# Designing a minibinder against a Nitrosopumilales glutaredoxin

The target is a glutaredoxin from Nitrosopumilales, a member of a family of small thiol redox proteins. The site consists mostly of loops, with a few helical residues, and mixes nonpolar side chains with threonines and accessible backbone groups.

Target sequence: MEKIIVFVVPAVNGHLKIIQSNLKMNHKIEILTTPSCGNCKVVEAMLDEMNIKYTVIDVTEKPEYLEKYPIFTAPGVVIDDKLVFTGIPKKHELLEKLSA

Starting minibinder, 89 residues: SSSVDNAAFMIFYGLMRGGARGAQEVIEFLRRNFSARELEQARELIEFLEAYRDGRVSRDPRETYDRLMDFFQRNPEIARLVYERMRNQ

Predicted starting complex, target first:
């Protein structure tokens, strides 16, 4: 299942750059969080805006996730059982990973 | 602040992965990387880490996280130092 997303970003030369991505909507996405994690809410909002499903995993409730995924900051973004990002990813980088 | 969240999480991660050894490693990191003045400002944190290492306080993950957040929220300059110096390791 794929969804095409197009967005415009500024480029170094003063022109606008168009980025086009095919989203695959069948990814298993887990967001490793802690209570009151502001950056986690930012990542969740990005996924919500893209209408992408995900699961929130509170590592203070499920600390075994920290044995499996070596994260040094929250959030951890696990895509298809692989740790792909820690912290807030850039939107275009998140879209690229979801397009593979 | 983001330094508060990051410092709390970095230490929390070390404690969850390493238990008593993780606490000792954080104590040693602080002693290596903080001046005497900075260590005095971090006294409450060091005492907590020692108690955690020695089993004198709860090691429940949520209680541990909440205590770290409470300390760093009250001491954001120490949180900044921890974050900056730990990420360079």
């Amino acid at each position: 299942m794929e969804k095409i997303i197009v967005f415009v970003v500024p480029a170094v030369n003063g022109h606008l750059k168009i980025i086009q991505s095919n989203l695959k909507m069948n990814h298993k996405i887990e967001i490793l969080t802690t209570p009151s994690c502001g950056n986690c809410k930012v990542v969740e909002a990005m996924l919500d805006e893209m209408n992408i499903k995900y699961t929130v995993i509170d590592v203070t409730e499920k600390p075994e996730y920290l044995e499996k995924y070596p994260i040094f900051t929250a959030p951890g973004v696990v895509i298809d059982d692989k740790l792909v990002f820690t912290g807030i990813p850039k939107k275009h980088e998140l879209l690229e990973k979801l397009s593979a | 602040s983001s330094s508060v969240d990051n410092a709390a999480f970095m230490i929390f991660y070390g404690l969850m992965r390493g238990g008593a050894r993780g606490a000792q490693e954080v104590i040693e990191f602080l002693r290596r990387n903080f001046s005497a003045r900075e260590l005095e400002q971090a006294r409450e944190l060091i005492e907590f880490l020692e108690a955690y290492r020695d089993g004198r306080v709860s090691r429940d993950p949520r209680e541990t996280y909440d205590r770290l957040m409470d300390f760093f929220q009250r001491n954001p300059e120490i949180a900044r130092l921890v974050y900056e110096r730990m990420r360079n390791q």

Every structure and effect described here comes from computational prediction, not measurement.

Initially, the binder's first helix sets Phe9, Phe12, Tyr13 and Met16 against a surface that includes target Thr34, Val59, Leu66, Ile71 and Phe72. Its fourth helix brings Pro61, Arg62 and Tyr65 around target Thr60. All mutations are in the binder, and each variant is compared with the parent sequence, the best design so far.

## p.Met16Phe, p.Pro61Ser and p.Arg62Phe

Problem: Are these mutations together expected to be affinity-enhancing or affinity-reducing?

Solution: Expected to be strongly reducing. Binder Phe16 reaches target Pro63 and Glu67 as well as Leu66, and Phe62 keeps the arginine's packing partners. However, binder Ser61 lets go of target Pro63, and binder Arg17 loses its hydrogen bonds to the target backbone, perhaps displaced by the neighbouring ring.

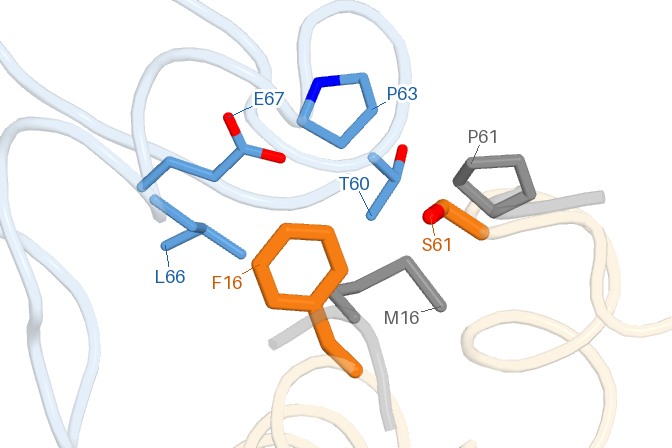
Close-up of p.Met16Phe and p.Pro61Ser, with old side chains gray, new ones orange, and target Thr60, Pro63, Leu66 and Glu67 blue. Only one of the repeated predictions is pictured each time, with dashes for its possible hydrogen bonds; a bond that most other predictions lack is treated as absent in the text.

## p.Tyr13His and p.Tyr65His

Problem: A short answer, please: what is the expected effect of p.Tyr13His with p.Tyr65His on binding?

Solution: Expected to diminish binding. Binder His13 hydrogen-bonds to the target Ile71 backbone but gives up packing from Pro70 to Phe72. Binder His65 loses the hydrogen bond to target Thr34 and contact with Pro35. The smaller, more polar rings probably cover these loops less well.

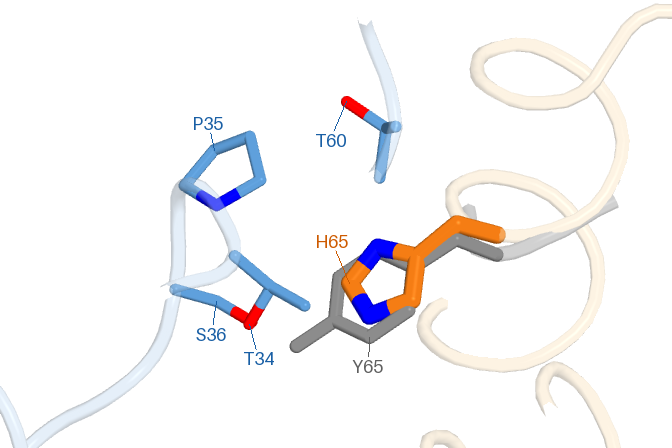
Mutation p.Tyr65His beside target Thr34, Pro35, Ser36 and Thr60.

## p.Asp5Ala and p.Arg62Ser

Problem: Rank p.Asp5Ala with p.Arg62Ser against the parent sequence: which binds more strongly?

Solution: The parent sequence is predicted to bind far more strongly. Binder Arg62 lies against target Pro35 and Thr60, whereas the short serine only grazes Thr60. Lost reach is a plausible cause, although Ala5 also gives up a faint contact with target Ser36 and Gly38.

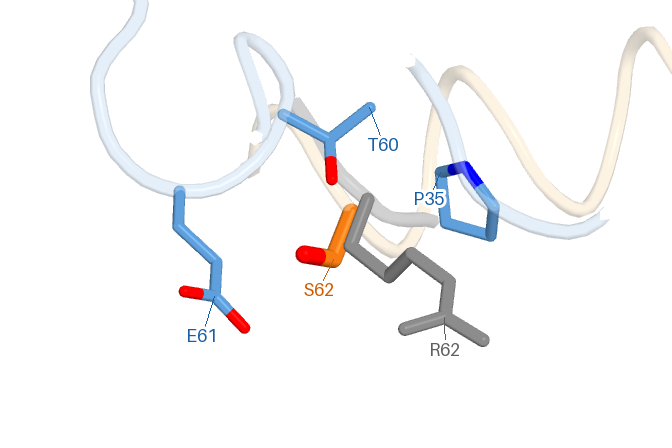
Mutation p.Arg62Ser beside target Pro35, Thr60 and Glu61.

## p.Arg17Asn and p.Arg62Tyr

Problem: Could you tell me whether this variant loses or gains affinity relative to the parent sequence?

Solution: It is predicted to lose a great deal. In the parent sequence, Arg17 hydrogen-bonds to the backbone of target Leu66 and Glu67, and Arg62 rests on target Pro35 and Thr60. The variant cannot be placed reliably, so its own contacts offer no explanation.

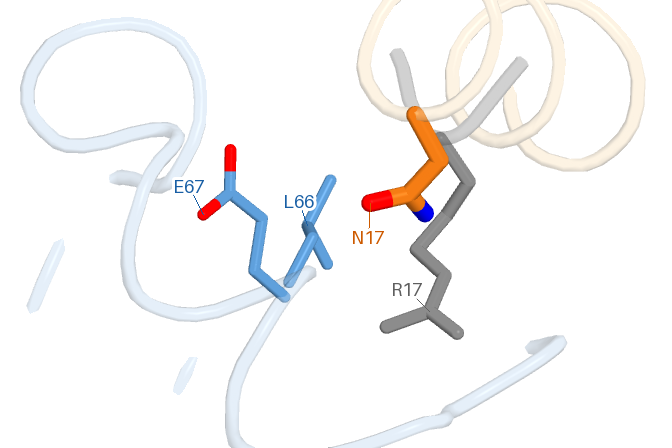
Mutation p.Arg17Asn with target Leu66 and Glu67.

## p.Met10Val and p.Phe12Met

Problem: Suppose p.Met10Val and p.Phe12Met are present. Does this become a poorer binder?

Solution: Yes, a poorer one in the prediction. Binder position 10 only brushes target Phe72 either way. Binder Met12 keeps target Thr60 but drops Val59 and Leu66, and binder Arg17 loses its bonds to the target backbone. A looser hold around target Leu66 may be responsible.

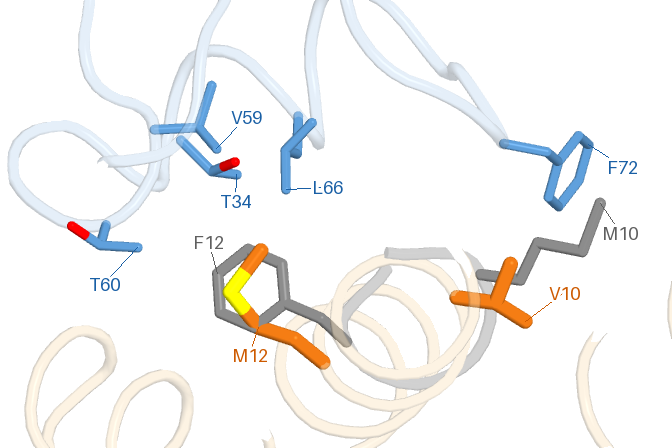
Mutations p.Phe12Met and p.Met10Val with target Val59, Thr60, Leu66 and Phe72.

## p.Asp5Tyr and p.Tyr13Met

Problem: Evaluate the effect of p.Asp5Tyr with p.Tyr13Met on affinity.

Solution: Predicted affinity decreases. Binder Tyr13 spans target Leu66, Pro70, Ile71 and Phe72, while methionine reaches only Phe72. A flexible chain seems a poor substitute for a broad ring here, and binder Tyr5 finds no lasting contact to compensate.

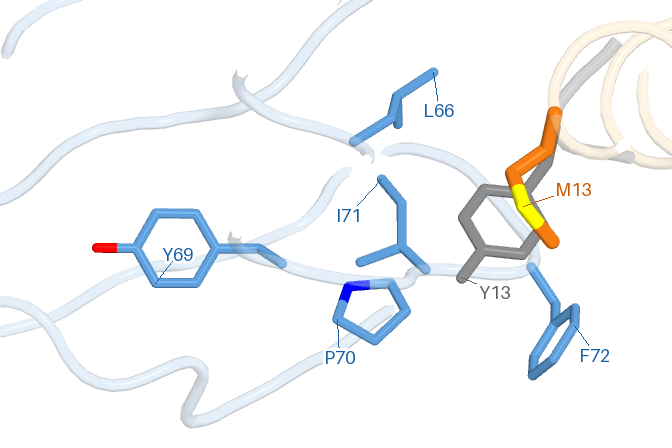
Mutation p.Tyr13Met beside target Leu66, Pro70, Ile71 and Phe72.

## p.Phe9His and p.Tyr65Met

Problem: Is p.Phe9His with p.Tyr65Met expected to enhance or reduce affinity?

Solution: Expected to reduce it greatly. The pair replaces binder Phe9, which covers target Thr34 and Ile71 through Ala74, and binder Tyr65, which hydrogen-bonds to target Thr34. No dependable bound arrangement emerges, so the roles of the new side chains are unknown.

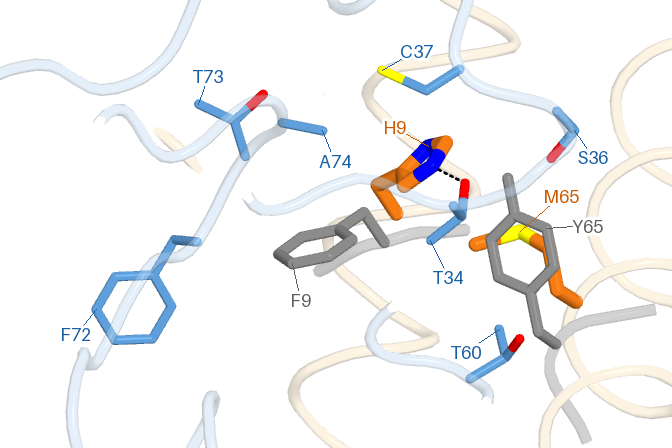
Mutations p.Phe9His and p.Tyr65Met with target Thr34, Thr60, Phe72 and Ala74.

## p.Phe9Gln and p.Tyr13Phe

Problem: Briefly, if you would: how are p.Phe9Gln and p.Tyr13Phe expected to affect binding?

Solution: Expected to enhance binding, and this variant becomes the parent sequence. Binder Gln9 trades ring packing for hydrogen bonds to target Thr34 and the Ala74 backbone. Binder Phe13 leaves target Pro70 but adds Thr34, Val59, Thr73 and Ala74 to its contacts with Leu66, Ile71 and Phe72. Elsewhere, binder Arg62 gains a salt bridge to target Glu61, while binder Phe12 releases target Val59 and Leu66.

The mutations may cooperate: the ring at binder position 13 takes over surface that Phe9 covered, while the glutamine amide satisfies nearby polar groups. Neither can be credited alone.

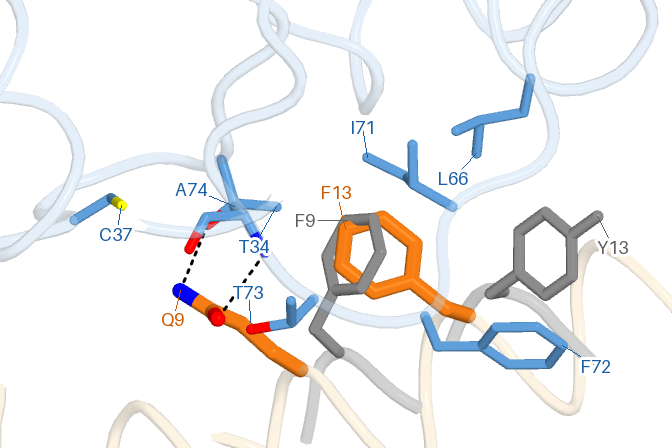
Mutations p.Tyr13Phe and p.Phe9Gln with target Thr34, Leu66, Ile71, Phe72 and Ala74.

## p.Ser1Gly, p.Gln9Val and p.Phe12Asn

Problem: Which binds more strongly, this triple variant or the parent sequence?

Solution: The parent sequence, by a wide predicted margin. Binder Val9 touches target Thr34 and Thr73, but its side chain cannot make glutamine's hydrogen bonds. Binder Asn12 only skims target Thr60, and Gly1 loses a marginal contact. Binder Tyr65 also stops hydrogen-bonding to target Thr34, so leaving that threonine without either partner may be costly.

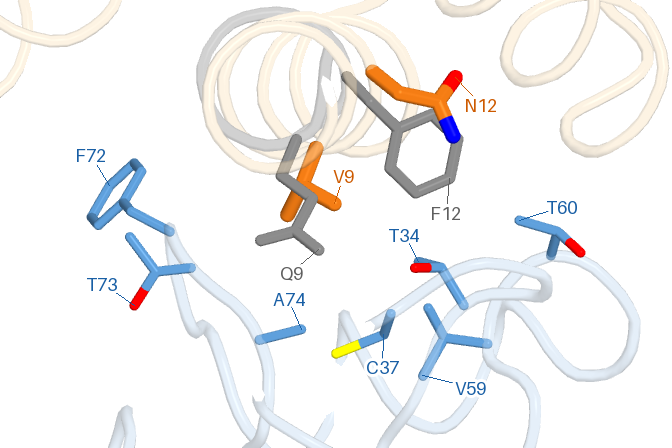
Mutations p.Gln9Val and p.Phe12Asn with target Thr34, Thr60, Thr73 and Ala74.

## p.Asp5Asn and p.Ala36Pro

Problem: Would you kindly say whether p.Asp5Asn with p.Ala36Pro gains or loses affinity?

Solution: Neither gain nor loss is predicted, and the parent sequence stays. Binder Asn5 turns a glancing contact into a hydrogen bond with the target Ser36 backbone. Binder position 36, in the third helix, has no stable target contact before or after. An extra hydrogen bond at the rim may add little because water competes for it.

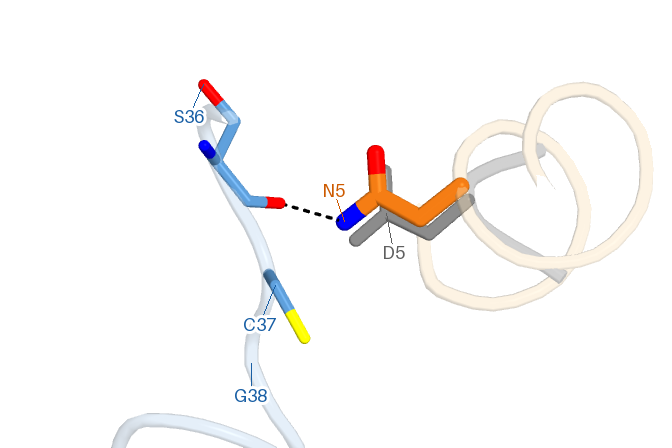
Mutation p.Asp5Asn beside target Ser36, Cys37 and Gly38.

## p.Phe13Tyr and p.Tyr65Leu

Problem: Suppose the binder carries p.Phe13Tyr and p.Tyr65Leu. Is it poorer?

Solution: Yes, it is predicted to be much poorer. Binder Tyr13 keeps most of the ring's contacts but loses target Thr34. Binder Leu65 touches only target Thr34, giving up Pro35, Thr60 and the tyrosine's hydrogen bonds. The salt bridge from binder Arg62 also disappears. Both the added hydroxyl at 13 and the reduced coverage at 65 could contribute.

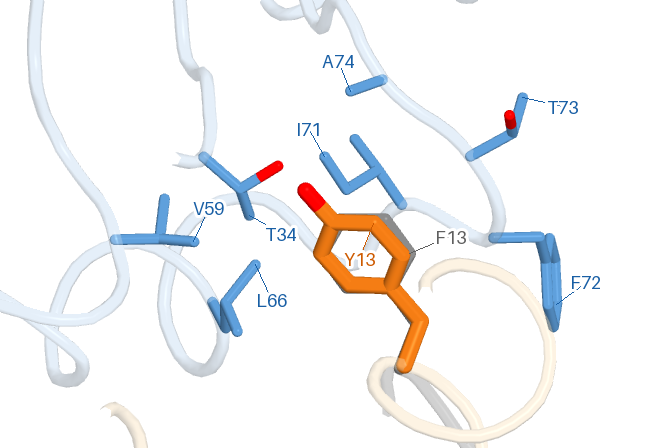
Mutation p.Phe13Tyr among target Thr34, Val59, Leu66, Ile71 and Phe72.

## p.Phe13Ser and p.Arg62Asn

Problem: Assess what p.Phe13Ser with p.Arg62Asn does to affinity.

Solution: Computed affinity falls sharply. Binder Ser13 exchanges broad packing for a hydrogen bond to the target Ile71 backbone. Binder Asn62 hydrogen-bonds to target Thr60 but loses Pro35 and the Glu61 salt bridge. The new polar contacts apparently cannot repay the loss of buried nonpolar surface.

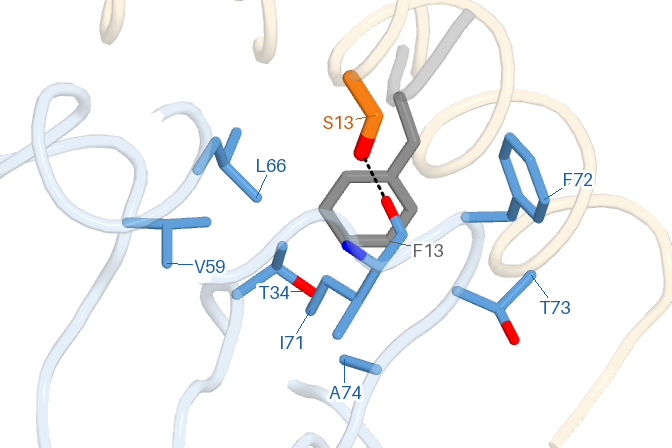
Mutation p.Phe13Ser among target Thr34, Val59, Leu66, Ile71 and Phe72.

## p.Phe12Leu, p.Arg17Tyr and p.Tyr65Phe

Problem: Is this combination expected to be affinity-enhancing or affinity-reducing?

Solution: Expected to be enhancing, and all three mutations enter the parent sequence. Where binder Arg17 leans on target Phe72, Tyr17 lies against target Leu66 and Pro70 and hydrogen-bonds to the Ile71 backbone. A ring tipped with a hydroxyl plausibly suits this mix of nonpolar side chains and exposed backbone.

Binder Phe65 still covers target Thr34, Pro35 and Thr60 without hydrogen bonds, and binder Leu12 only grazes target Thr60. In this setting, the ring at 12 and the hydroxyl at 65 appear dispensable, although each mutation's share of the gain is unresolved.

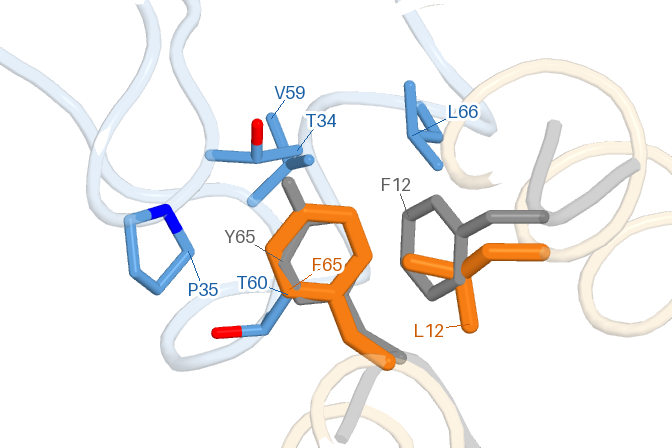
Mutations p.Tyr65Phe and p.Phe12Leu with target Thr34, Pro35, Val59, Thr60 and Leu66.

## p.Gln9Asn and p.Arg62Glu

Problem: Please: what should p.Gln9Asn with p.Arg62Glu do to binding?

Solution: Expected to diminish it greatly. The modelled complex is too uncertain for contacts to explain why. Asparagine may be too short to link target Thr34 and Ala74 as binder Gln9 does, and binder Glu62 may repel target Glu61.

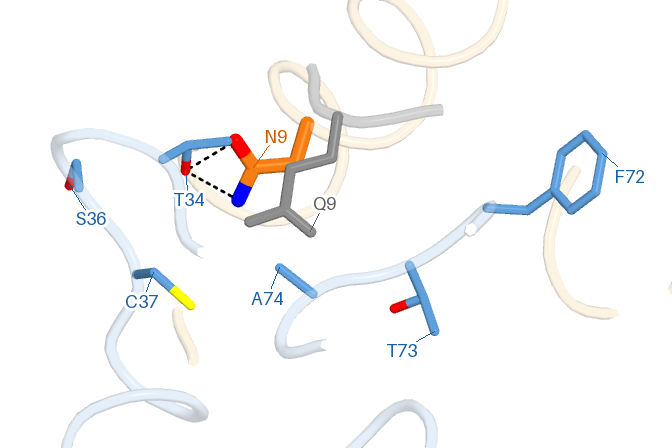
Mutation p.Gln9Asn with target Thr34, Cys37, Thr73 and Ala74.

## p.Tyr17Ser, p.Arg62Met and p.Phe65Tyr

Problem: Rank this variant against the parent sequence: which is the stronger binder?

Solution: The parent sequence is predicted to be stronger. Binder Ser17 falls out of contact, and binder Met62 shifts from target Pro35 and Thr60 to Glu61. Binder Tyr65 restores hydrogen bonds to target Thr34 and the Pro35 backbone, but these seem insufficient to offset the losses.

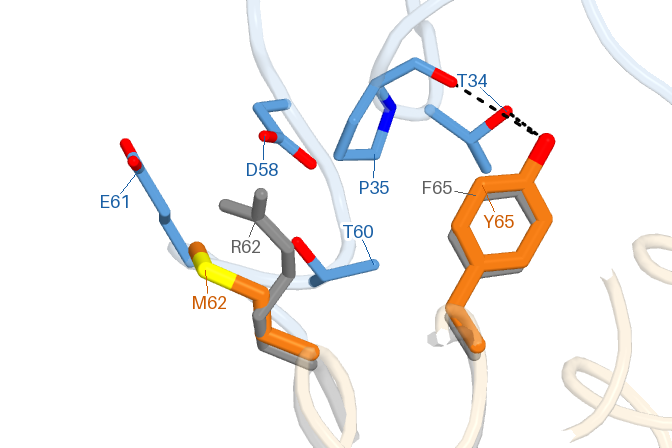
Mutations p.Phe65Tyr and p.Arg62Met with target Thr34, Pro35, Thr60 and Glu61.

## p.Gln9Glu, p.Tyr17Ala and p.Pro61Ala

Problem: Could you say whether the variant with these mutations loses or gains affinity?

Solution: It loses heavily in predicted affinity. Binder Glu9 keeps target Thr34 but loses Ala74, plausibly because a carboxylate cannot donate a hydrogen bond as an amide can. Binder Ala17 abandons target Leu66, Pro70 and Ile71. Binder Ala61 keeps target Thr60 and adds Pro63, making it the less likely cause.

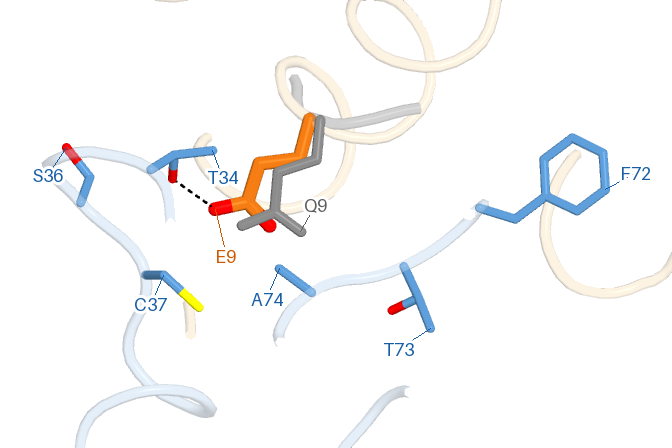
Mutation p.Gln9Glu with target Thr34, Cys37, Thr73 and Ala74.

## p.Phe13Leu and p.Met16Arg

Problem: Suppose p.Phe13Leu and p.Met16Arg are introduced. Does binding become poorer?

Solution: Yes, far poorer by prediction. The variant has no trustworthy placement, so only the old contacts offer clues. Leucine may underfill the space held by binder Phe13, while arginine brings a charge to where binder Met16 meets the nonpolar target residues Pro63 and Leu66.

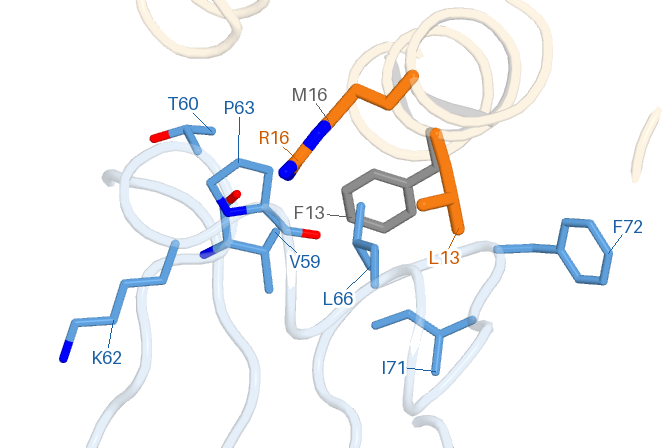
Mutations p.Phe13Leu and p.Met16Arg, laid onto the parent sequence's pose, with target Val59, Pro63, Leu66 and Phe72.

## p.Phe13Tyr, p.Tyr17Asp and p.Phe65Val

Problem: Evaluate the combined effect of these mutations on affinity.

Solution: Modelled affinity decreases steeply, and the new contacts cannot be assigned with confidence. Aspartate seems ill suited to target Leu66 and Pro70, and valine is probably too small to span target Thr34, Pro35 and Thr60. The hydroxyl on binder Tyr13 may add a further penalty.

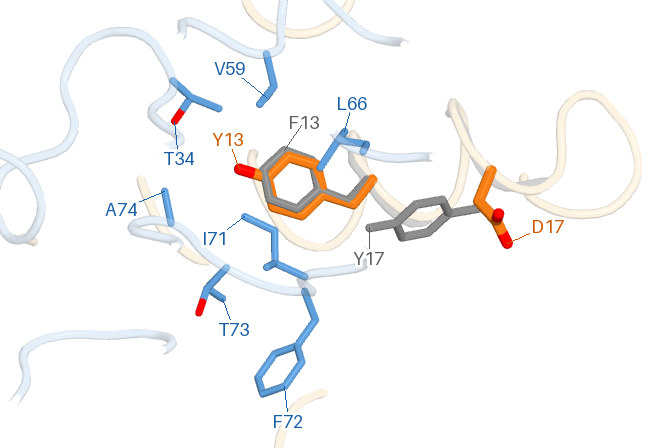
Mutations p.Phe13Tyr and p.Tyr17Asp with target Thr34, Val59, Leu66, Ile71 and Phe72.

## p.Met10Leu, p.Phe13Tyr and p.Phe65Asp

Problem: Are these mutations expected to enhance or reduce affinity?

Solution: Expected to reduce it greatly, with no reliable complex to show why. The variant alters binder Met10, which rests on target Thr73, and adds a hydroxyl to the closely surrounded binder Phe13. Binder Asp65 also replaces a packing ring with a charge, which would probably be costly to bury against target Pro35.

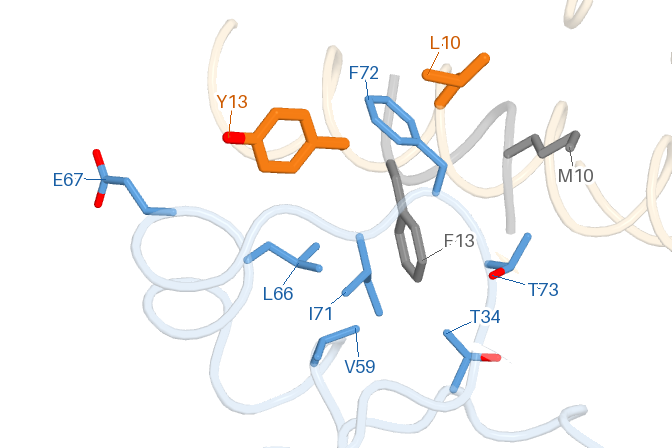
Mutations p.Phe13Tyr and p.Met10Leu with target Thr34, Leu66, Phe72 and Thr73.

## The best design and what this target wants

The best design carries p.Phe9Gln, p.Phe12Leu, p.Tyr13Phe, p.Arg17Tyr and p.Tyr65Phe. It is predicted to bind far better than the starting design, and its interface is modelled with confidence.

Final sequence: SSSVDNAAQMILFGLMYGGARGAQEVIEFLRRNFSARELEQARELIEFLEAYRDGRVSRDPRETFDRLMDFFQRNPEIARLVYERMRNQ

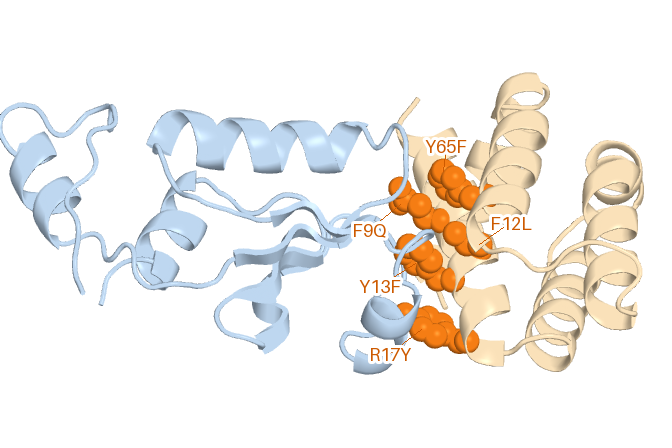
The whole final complex, with the target pale blue, the binder pale orange and side chains that differ from the start as orange spheres.

Because every variant combines mutations, preferences at single positions are inferences. On the binder's first helix, the predictions favor phenylalanine at 13, contacting target Thr34, Val59, Leu66 and Ile71 through Thr73. Beside it, they favor glutamine at 9, a neutral amide long enough to hydrogen-bond to both target Thr34 and the Ala74 backbone. Binder Tyr17 adds packing on target Leu66 and Pro70 and a bond to the Ile71 backbone, while binder Met16 supplies nonpolar contact with target Pro63 and Leu66.

On the fourth helix, the predictions favor arginine at 62 and an aromatic ring at 65, both lying against target Pro35 and Thr60. The ring does not appear to need a hydroxyl.

They disfavor variants that shrink or add charge to the rings at binder positions 13, 17 and 65, that shorten or charge Gln9, or that replace Arg62. Above all, they favor keeping broad packing intact over trading it for an isolated hydrogen bond.